# Minibinder design against a Deinococcus helix-turn-helix transcriptional regulator

Target sequence: MSVKRRSSALSIQEVQYLERLGAHIRALRQAHELGLDELADRAGLHRTHLWKIEKGQLNAGAISYVRLASQLGVAPGELFPAFPLPPDQAQREPS

Starting binder: MSEEEEEEEEIEDKAFEKALEKLVKKKGGKKKSKKALRNEIEDEYDDEFEEEFEKLLEEYKKKKG

This is the structural model for those sequences.
């Protein structure tokens, strides 16, 4: 079955979650002083996929996140924030 | 089978690399290595890079149509 032919819409909570997950990955990458290409290559990912993951624009497969966690030196569970996001982390503050 | 997905990835990778090359040229020519410039663009010039990448991506998709 080809789910990609009919994309399912993500909820607002799910979009925010992916954004937080991606931001956490980016923060860890930057803390390790790794370039985008370097991390993507180490994790066996296309660099554009990693870039989208970090922006929360790609809901990647579980193995992608496992590989990222391995390269970032954390347990896979350390990548994933709580779901739904806690009110403090949901950033409901007005811009 | 996933030929359409591979084509999309190729287009994205091409646009990504081209945008990176443009920004490296724009910022390069000093004492920085290409690796340092790429890291800088990814971390400091994200908005400018994103704008260029999306512009090129749109252009490449239109040419493939």
């Amino acid at each position: 079955m080809s789910v990609k032919r009919r994309s399912s819409a993500l909820s607002i909570q799910e979009v925010q979650y992916l954004e937080r997950l991606g931001a956490h990955i980016r923060a860890l990458r930057q803390a390790h002083e790794l370039g985008l290409d370097e991390l993507a290559d180490r994790a066996g990912l296309h660099r554009t996929h990693l870039w989208k993951i970090e922006k929360g624009q790609l809901n990647a497969g579980a193995i992608s996140y496992v590989r990222l966690a391995s390269q970032l030196g954390v347990a896979p569970g350390e990548l994933f924030p709580a779901f739904p996001l806690p009110p403090d982390q949901a950033q409901r503050e007005p811009s | 089978m996933s030929e359409e997905e591979e084509e999309e990835e190729e287009i994205e990778d091409k646009a990504f690399e081209k945008a990176l090359e443009k920004l490296v040229k724009k910022k390069g020519g000093k004492k920085k290595s290409k690796k340092a410039l790429r890291n800088e663009i990814e971390d400091e010039y994200d908005d400018e890079f994103e704008e260029e990448f999306e512009k090129l991506l749109e252009e490449y998709k239109k040419k493939k149509g």

All structures and rankings here were predicted by computer, not measured in the lab.

## 1. Positions 35 and 43

The first mutant had arginine in place of Lys35 and alanine in place of Asp43, both in the binder's second helix. The starting design had no reliable docked position, so neither old residue had known contacts. The mutant ranked about the same and was dropped. It too failed to settle on the target.

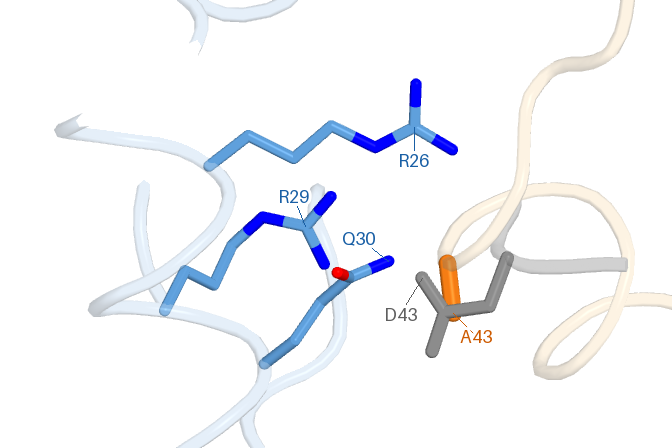
Alanine in place of Asp43 near target Arg26, Arg29 and Gln30, with the old side chain gray, the new one orange and the target's residues blue. In every panel, a dashed line is a polar contact in that particular model; a bond that most other predictions lack is treated as absent in the text.

## 2. Position 39

Glutamate in place of Asn39 added a negative charge to the second helix of the undocked starting design. The ranking hardly moved, and the start remained the running best. The binder's placement was still uncertain.

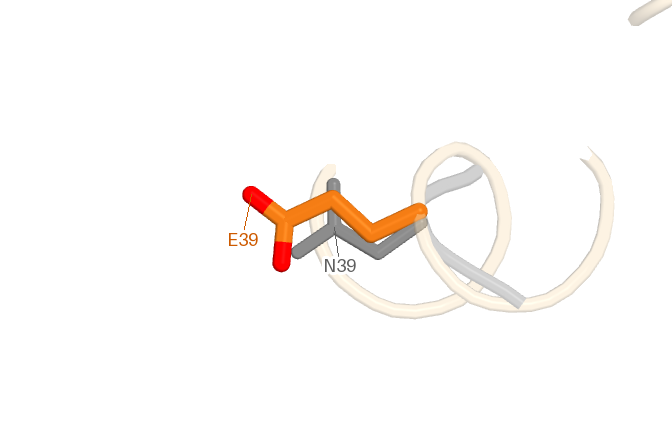
Glutamate in place of Asn39, with the old binder laid onto the new pose and no target residue close enough to draw.

## 3. Position 38

Lysine in place of Arg38 kept a positive charge at another second-helix position with no established partner. This ranked level with the start and was not kept. Again, no dependable pose emerged.

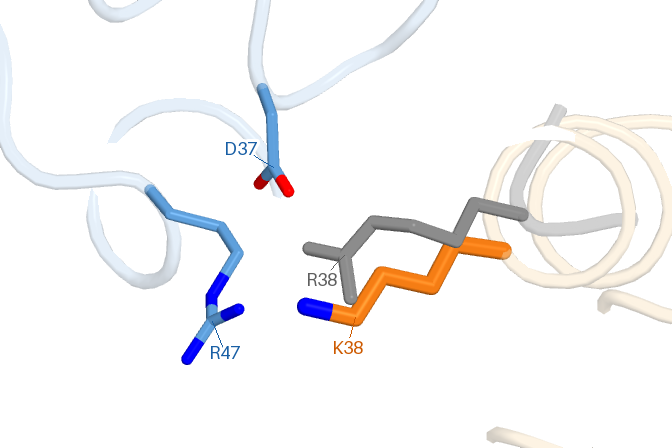
Lysine in place of Arg38, with target Asp37 and Arg47.

## 4. Position 49

This mutant had leucine in place of Phe49, also in the second helix and without assignable contacts. It ranked better and became the running best. The binder now docked, with Leu49 against target Trp51. The smaller, branched side chain may have fitted beside the indole ring more easily than phenylalanine did.

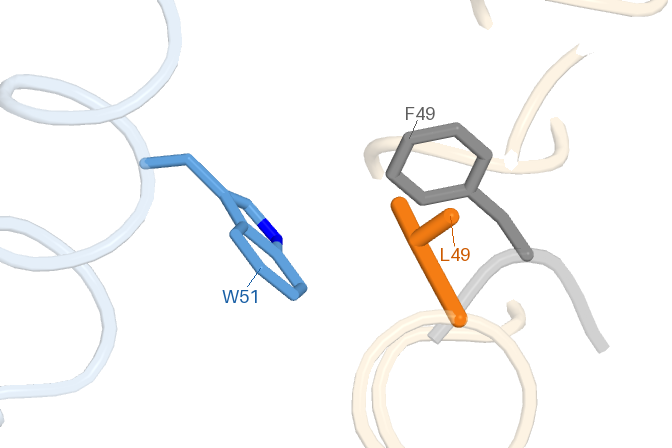
Leucine in place of Phe49, with target Trp51.

## 5. Position 56

Phenylalanine went in place of Leu56, a second-helix residue with no consistent target contact. The mutant ranked better and was carried forward.

Phe56 made no lasting contact either, but the interface shifted. Binder Asp13 traded a hydrogen bond to target Thr48 for a salt bridge with Arg47. Binder Glu12 gained a hydrogen bond to Thr48, while binder Phe53 lost its packing there. The effect was presumably indirect, perhaps through how the binder's helices sat together.

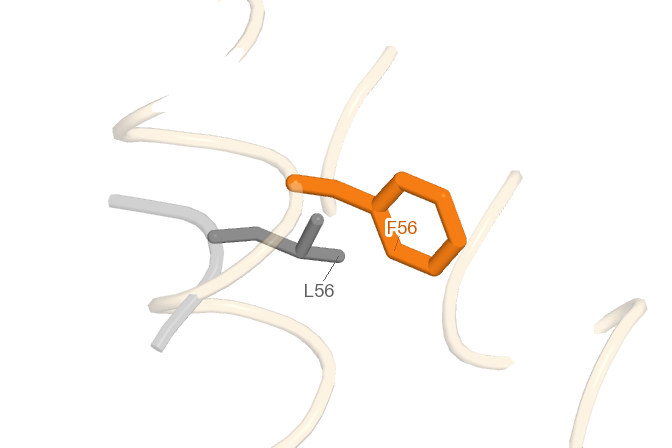
Phenylalanine in place of Leu56, with no target residue close enough to draw.

## 6. Positions 13, 17, 42 and 43

Four acidic residues changed: alanine in place of Asp13, histidine in place of Glu17, lysine in place of Glu42 and leucine in place of Asp43. In the first helix, Asp13 and Glu17 had formed salt bridges with target Arg47, and Asp13 also a backbone hydrogen bond. Glu42 and Asp43 had made backbone hydrogen bonds with target Arg26. Glu42 had also touched Leu36, while Asp43 had paired with Arg29 and hydrogen-bonded to Gln30.

The mutant ranked far worse and was discarded. It no longer docked reliably. Removing so much negative charge opposite arginines was a likely cause, though no single substitution could be blamed.

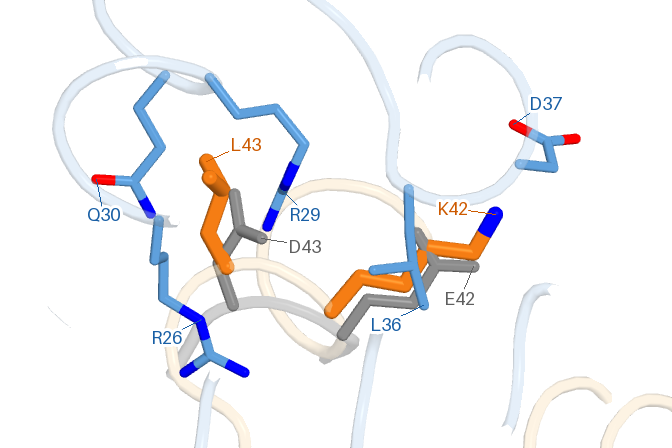
Leucine in place of Asp43 and lysine in place of Glu42, laid onto the earlier pose, with target Arg26, Arg29, Gln30, Leu36 and Asp37.

## 7. Positions 13 and 42

This mutant had methionine in place of Asp13, a partner of target Arg47, and valine in place of Glu42, which had contacted target Arg26 and Leu36. It ranked better, and both substitutions entered the running best.

Met13 lay against target His46, Thr48 and His49. Val42 kept the backbone bond to Arg26 and the packing on Leu36. Salt bridges appeared from binder Arg38, Asp43 and Asp46 to target Asp37, Arg26 and Lys55, respectively. Binder Glu9 lost hold of His46, and Glu12 of Thr48. Nonpolar side chains plausibly suited both spots, although their contributions could not be separated. Neither old charge was essential, pointing suspicion in mutant 6 toward positions 17 and 43 or the particular replacements used.

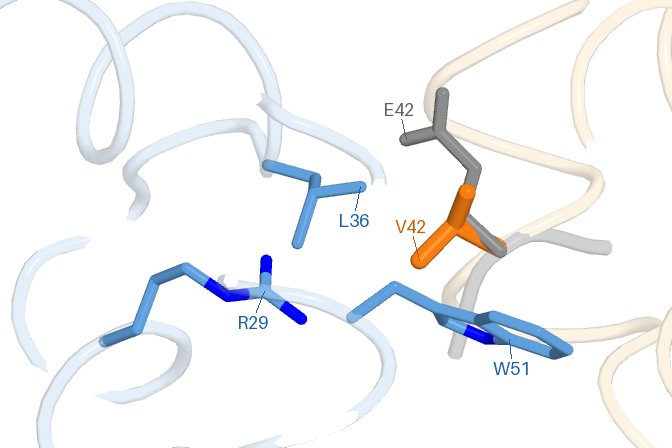
Valine in place of Glu42, with target Arg29, Leu36 and Trp51.

## 8. Position 31

Glycine went in place of Lys31, in the loop between the binder's helices and without a regular target partner. The ranking was essentially unchanged, so lysine stayed. Gly31 also made no stable contact, suggesting that this side chain mattered little.

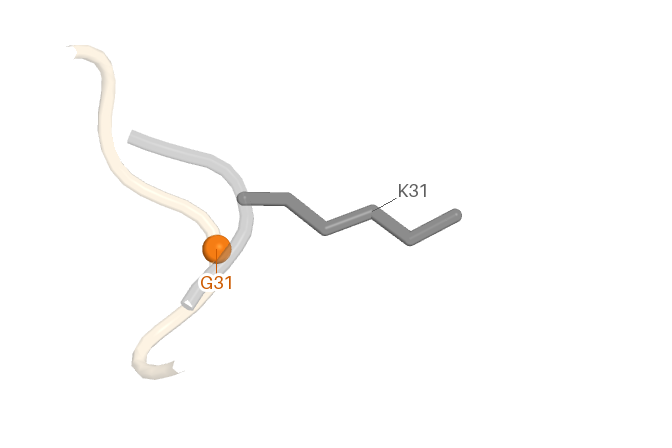
Glycine in place of Lys31, with no target residue close enough to draw.

## 9. Positions 16 and 43

Lysine went in place of both Phe16 and Asp43. From the first helix, Phe16 had rested on target Arg47, Thr48 and Trp51. Asp43 had bridged to Arg26 and Arg29 and hydrogen-bonded to Gln30.

The result ranked far worse and was not kept. The binder lost its defined pose. Either substitution could have been responsible, since one removed aromatic packing and both put positive charge near target arginines.

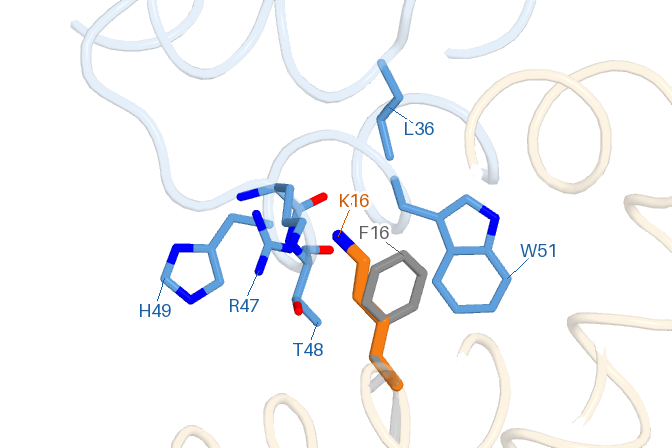
Lysine in place of Phe16, laid onto the earlier pose, with target Leu36, Arg47, Thr48, His49 and Trp51.

## 10. Position 46

This mutant had tryptophan in place of Asp46, in the second helix. The aspartate had formed salt bridges with target Arg26 and Lys55 and a hydrogen bond with Trp51. The mutant ranked worse, and aspartate was retained.

Trp46 packed against target Arg26, Trp51, Glu54 and Lys55 but made none of those polar bonds. Binder Val42 and Asp43 also lost their bonds to Arg26, and Glu50 its bond to target Gln57. Bulk apparently could not replace a small carboxylate between two positive groups.

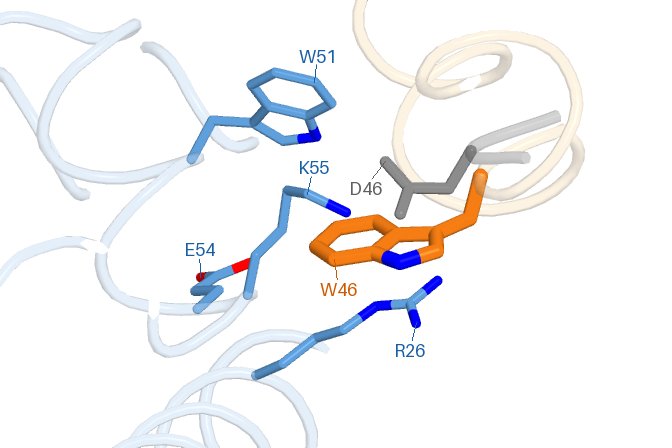
Tryptophan in place of Asp46, with target Arg26, Trp51, Glu54 and Lys55.

## 11. Positions 38, 42, 50 and 61

The second helix received leucine in place of Arg38, asparagine in place of Val42, histidine in place of Glu50 and leucine in place of Lys61. Arg38 had paired with target Asp37, close to the like-charged Arg47, and Val42 had contacted Arg26 and Leu36. Glu50 had packed on Trp51, bridged to Lys55 and hydrogen-bonded to Gln57. Lys61 had no persistent partner.

This combination ranked far worse and was dropped. Leu38 touched target Leu36 and Arg47, His50 kept only Trp51, and neither Asn42 nor Leu61 held a contact. Binder Asp43 lost its bridge to Arg26. The combined loss of charge pairs and nonpolar packing probably explained the fall.

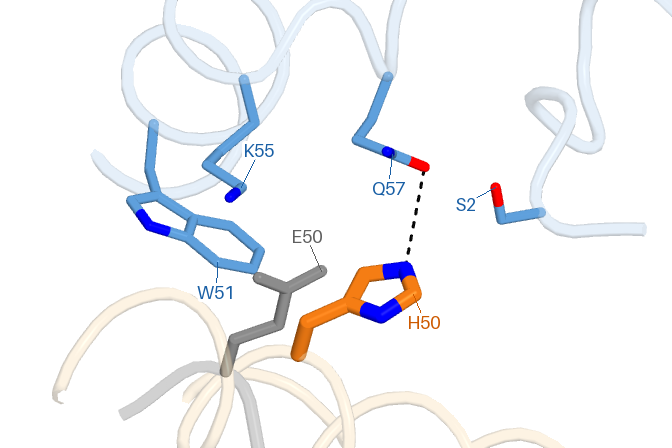
Histidine in place of Glu50, with target Ser2, Trp51, Lys55 and Gln57.

## 12. Positions 5 and 49

The substitutions were glutamine in place of Glu5, a first-helix residue with no regular contact, and threonine in place of Leu49, which had leaned on target Trp51. The mutant ranked far worse, leaving the running best unchanged. No reliable pose remained. Threonine was the likelier cause, being shorter, more polar and less helix-friendly than leucine, but it was not tested alone.

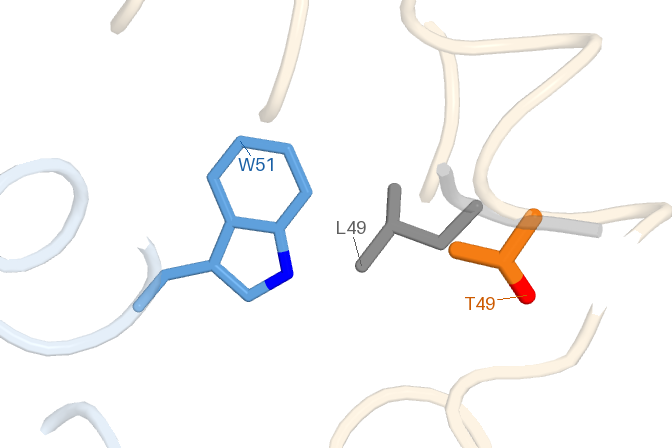
Threonine in place of Leu49, with target Trp51.

## 13. Positions 24, 27, 53 and 61

The first helix received isoleucine in place of Val24 and histidine in place of Lys27. The second received tyrosine in place of Phe53 and arginine in place of Lys61. Only Phe53 had consistently touched the target, at Trp51.

The mutant ranked better, and all four were carried forward. Tyr53 kept the aromatic packing on Trp51, and the others still had no target partner. The contacts did not explain the gain.

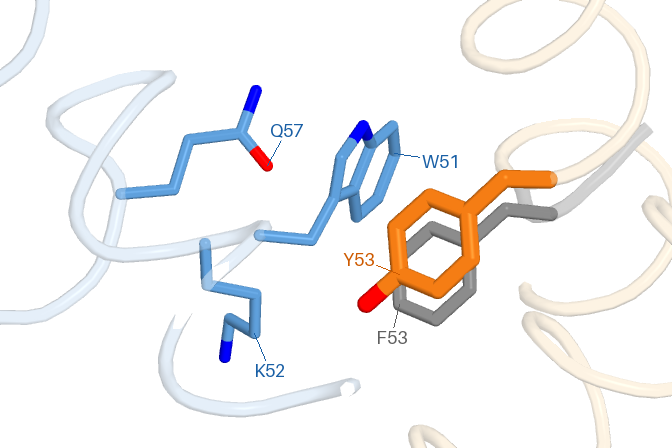
Tyrosine in place of Phe53, with target Trp51, Lys52 and Gln57.

## 14. Positions 20, 36, 44 and 64

This mutant had methionine in place of Leu20 in the first helix, glutamate in place of Ala36 and lysine in place of Glu44 in the second, and arginine in place of Lys64 in the tail. None of the old residues had held a target contact.

It ranked better and became the running best. The new residues held none either, and binder Asp43 lost its salt bridge with target Arg26. An effect on the binder's own fold was possible, but the contacts offered no explanation.

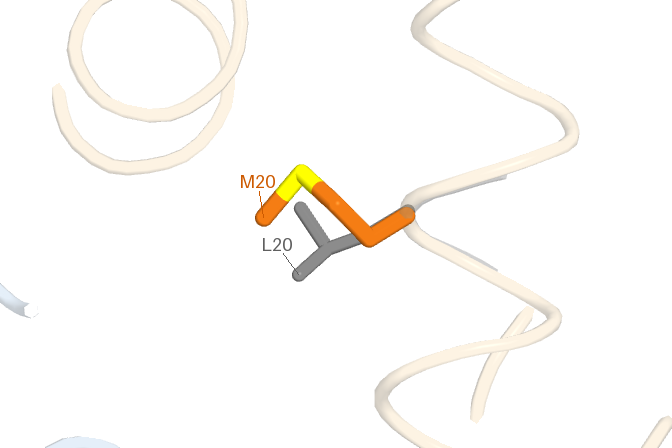
Methionine in place of Leu20, with no target residue close enough to draw.

## 15. Position 54

Asparagine in place of Glu54 removed a charge from a second-helix position with no lasting target contact. The mutant ranked about the same and was set aside. Asn54 found no partner, so the charge seemed unimportant.

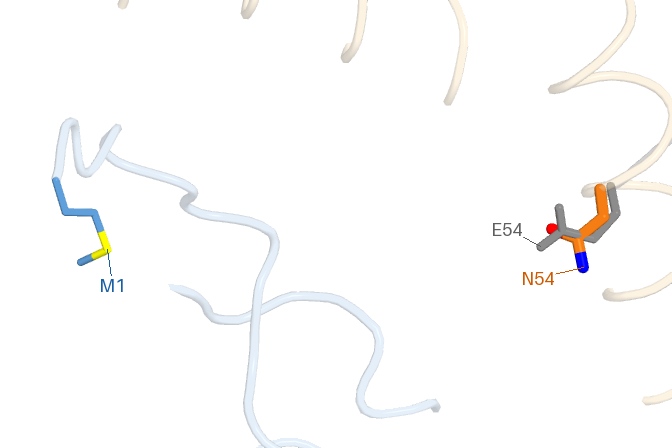
Asparagine in place of binder Glu54, with target Met1.

## 16. Position 54

Aspartate in place of Glu54 shortened the same unpaired side chain while keeping its charge. The ranking again held steady, and glutamate stayed. Asp54 made no consistent contact, suggesting that length mattered little too.

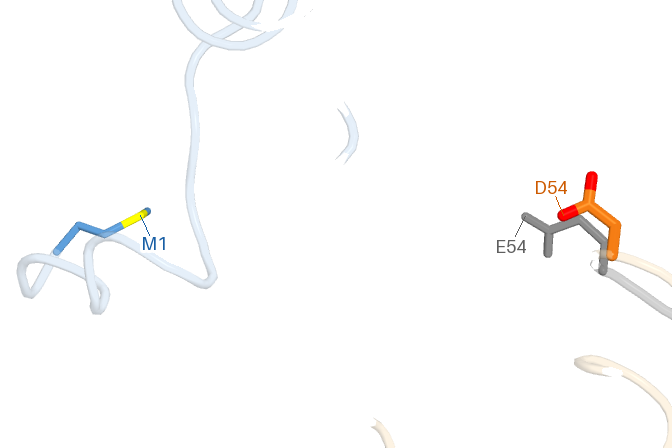
Aspartate in place of binder Glu54, with target Met1.

## 17. Position 38

Tyrosine went in place of Arg38, which had formed a salt bridge with target Asp37 while lying near Arg47. The mutant ranked worse and was not adopted.

Tyr38 packed on both residues and hydrogen-bonded to Arg47. The lost salt bridge seemingly outweighed these contacts and any relief of repulsion. Leucine had also removed that bridge in mutant 11, while the lysine of mutant 3 had been tested only in an undocked design.

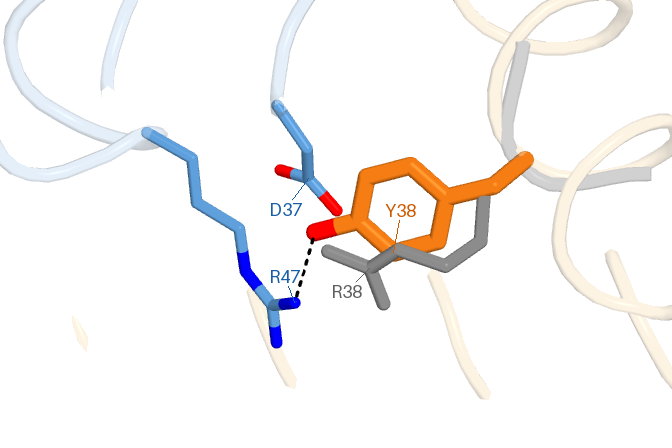
Tyrosine in place of Arg38, with target Asp37 and Arg47.

## What the predictions favored

Mutant 14 was the best design overall. It ranked far better than the start and had a confidently predicted interface.

Final binder: MSEEEEEEEEIEMKAFEKAMEKLIKKHGGKKKSKKELRNEIVDKYDDELEEEYEKFLEEYRKKRG

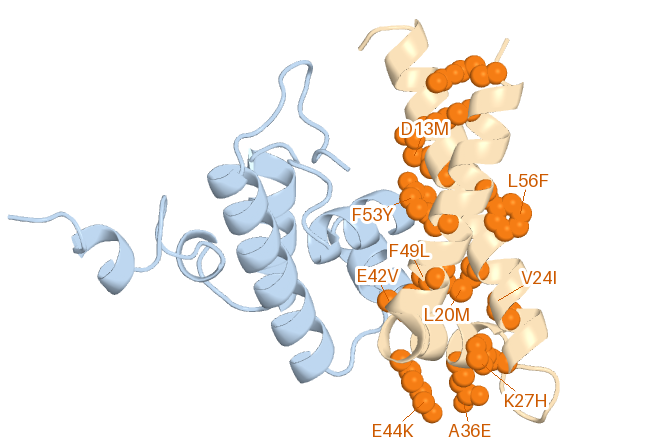
The final complex, with the target pale blue, the binder pale orange and side chains that differ from the start as orange spheres.

The predictions favored nonpolar packing around target Trp51, supplied by binder Phe16, Leu49 and Tyr53. Position 49 did best with leucine, a medium-sized aliphatic side chain. Met13 against target His46 and His49 and Val42 against Leu36 extended this surface.

Around it, the predictions favored complementary charges. Binder Asp46 paired with target Arg26 and Lys55, Asp43 with Arg29, Glu50 with Lys55, Glu17 with Arg47 and Glu12 with Lys52. Binder Arg38 and Lys35 met the target's acidic Asp37 and Glu38. Single substitutions supported a small acid at 46 and arginine at 38, while the other pairs rested on modelled contacts or grouped changes.

The predictions disfavored trading the salt bridges at 38 or 46 for aromatic bulk. They also disfavored combinations that removed the acid at 43 or 50 from a docked design, or put lysine at 16, asparagine at 42 or threonine at 49. Positions 31 and 54 tolerated the changes tried, and some predicted gains came from residues with no steady target contact.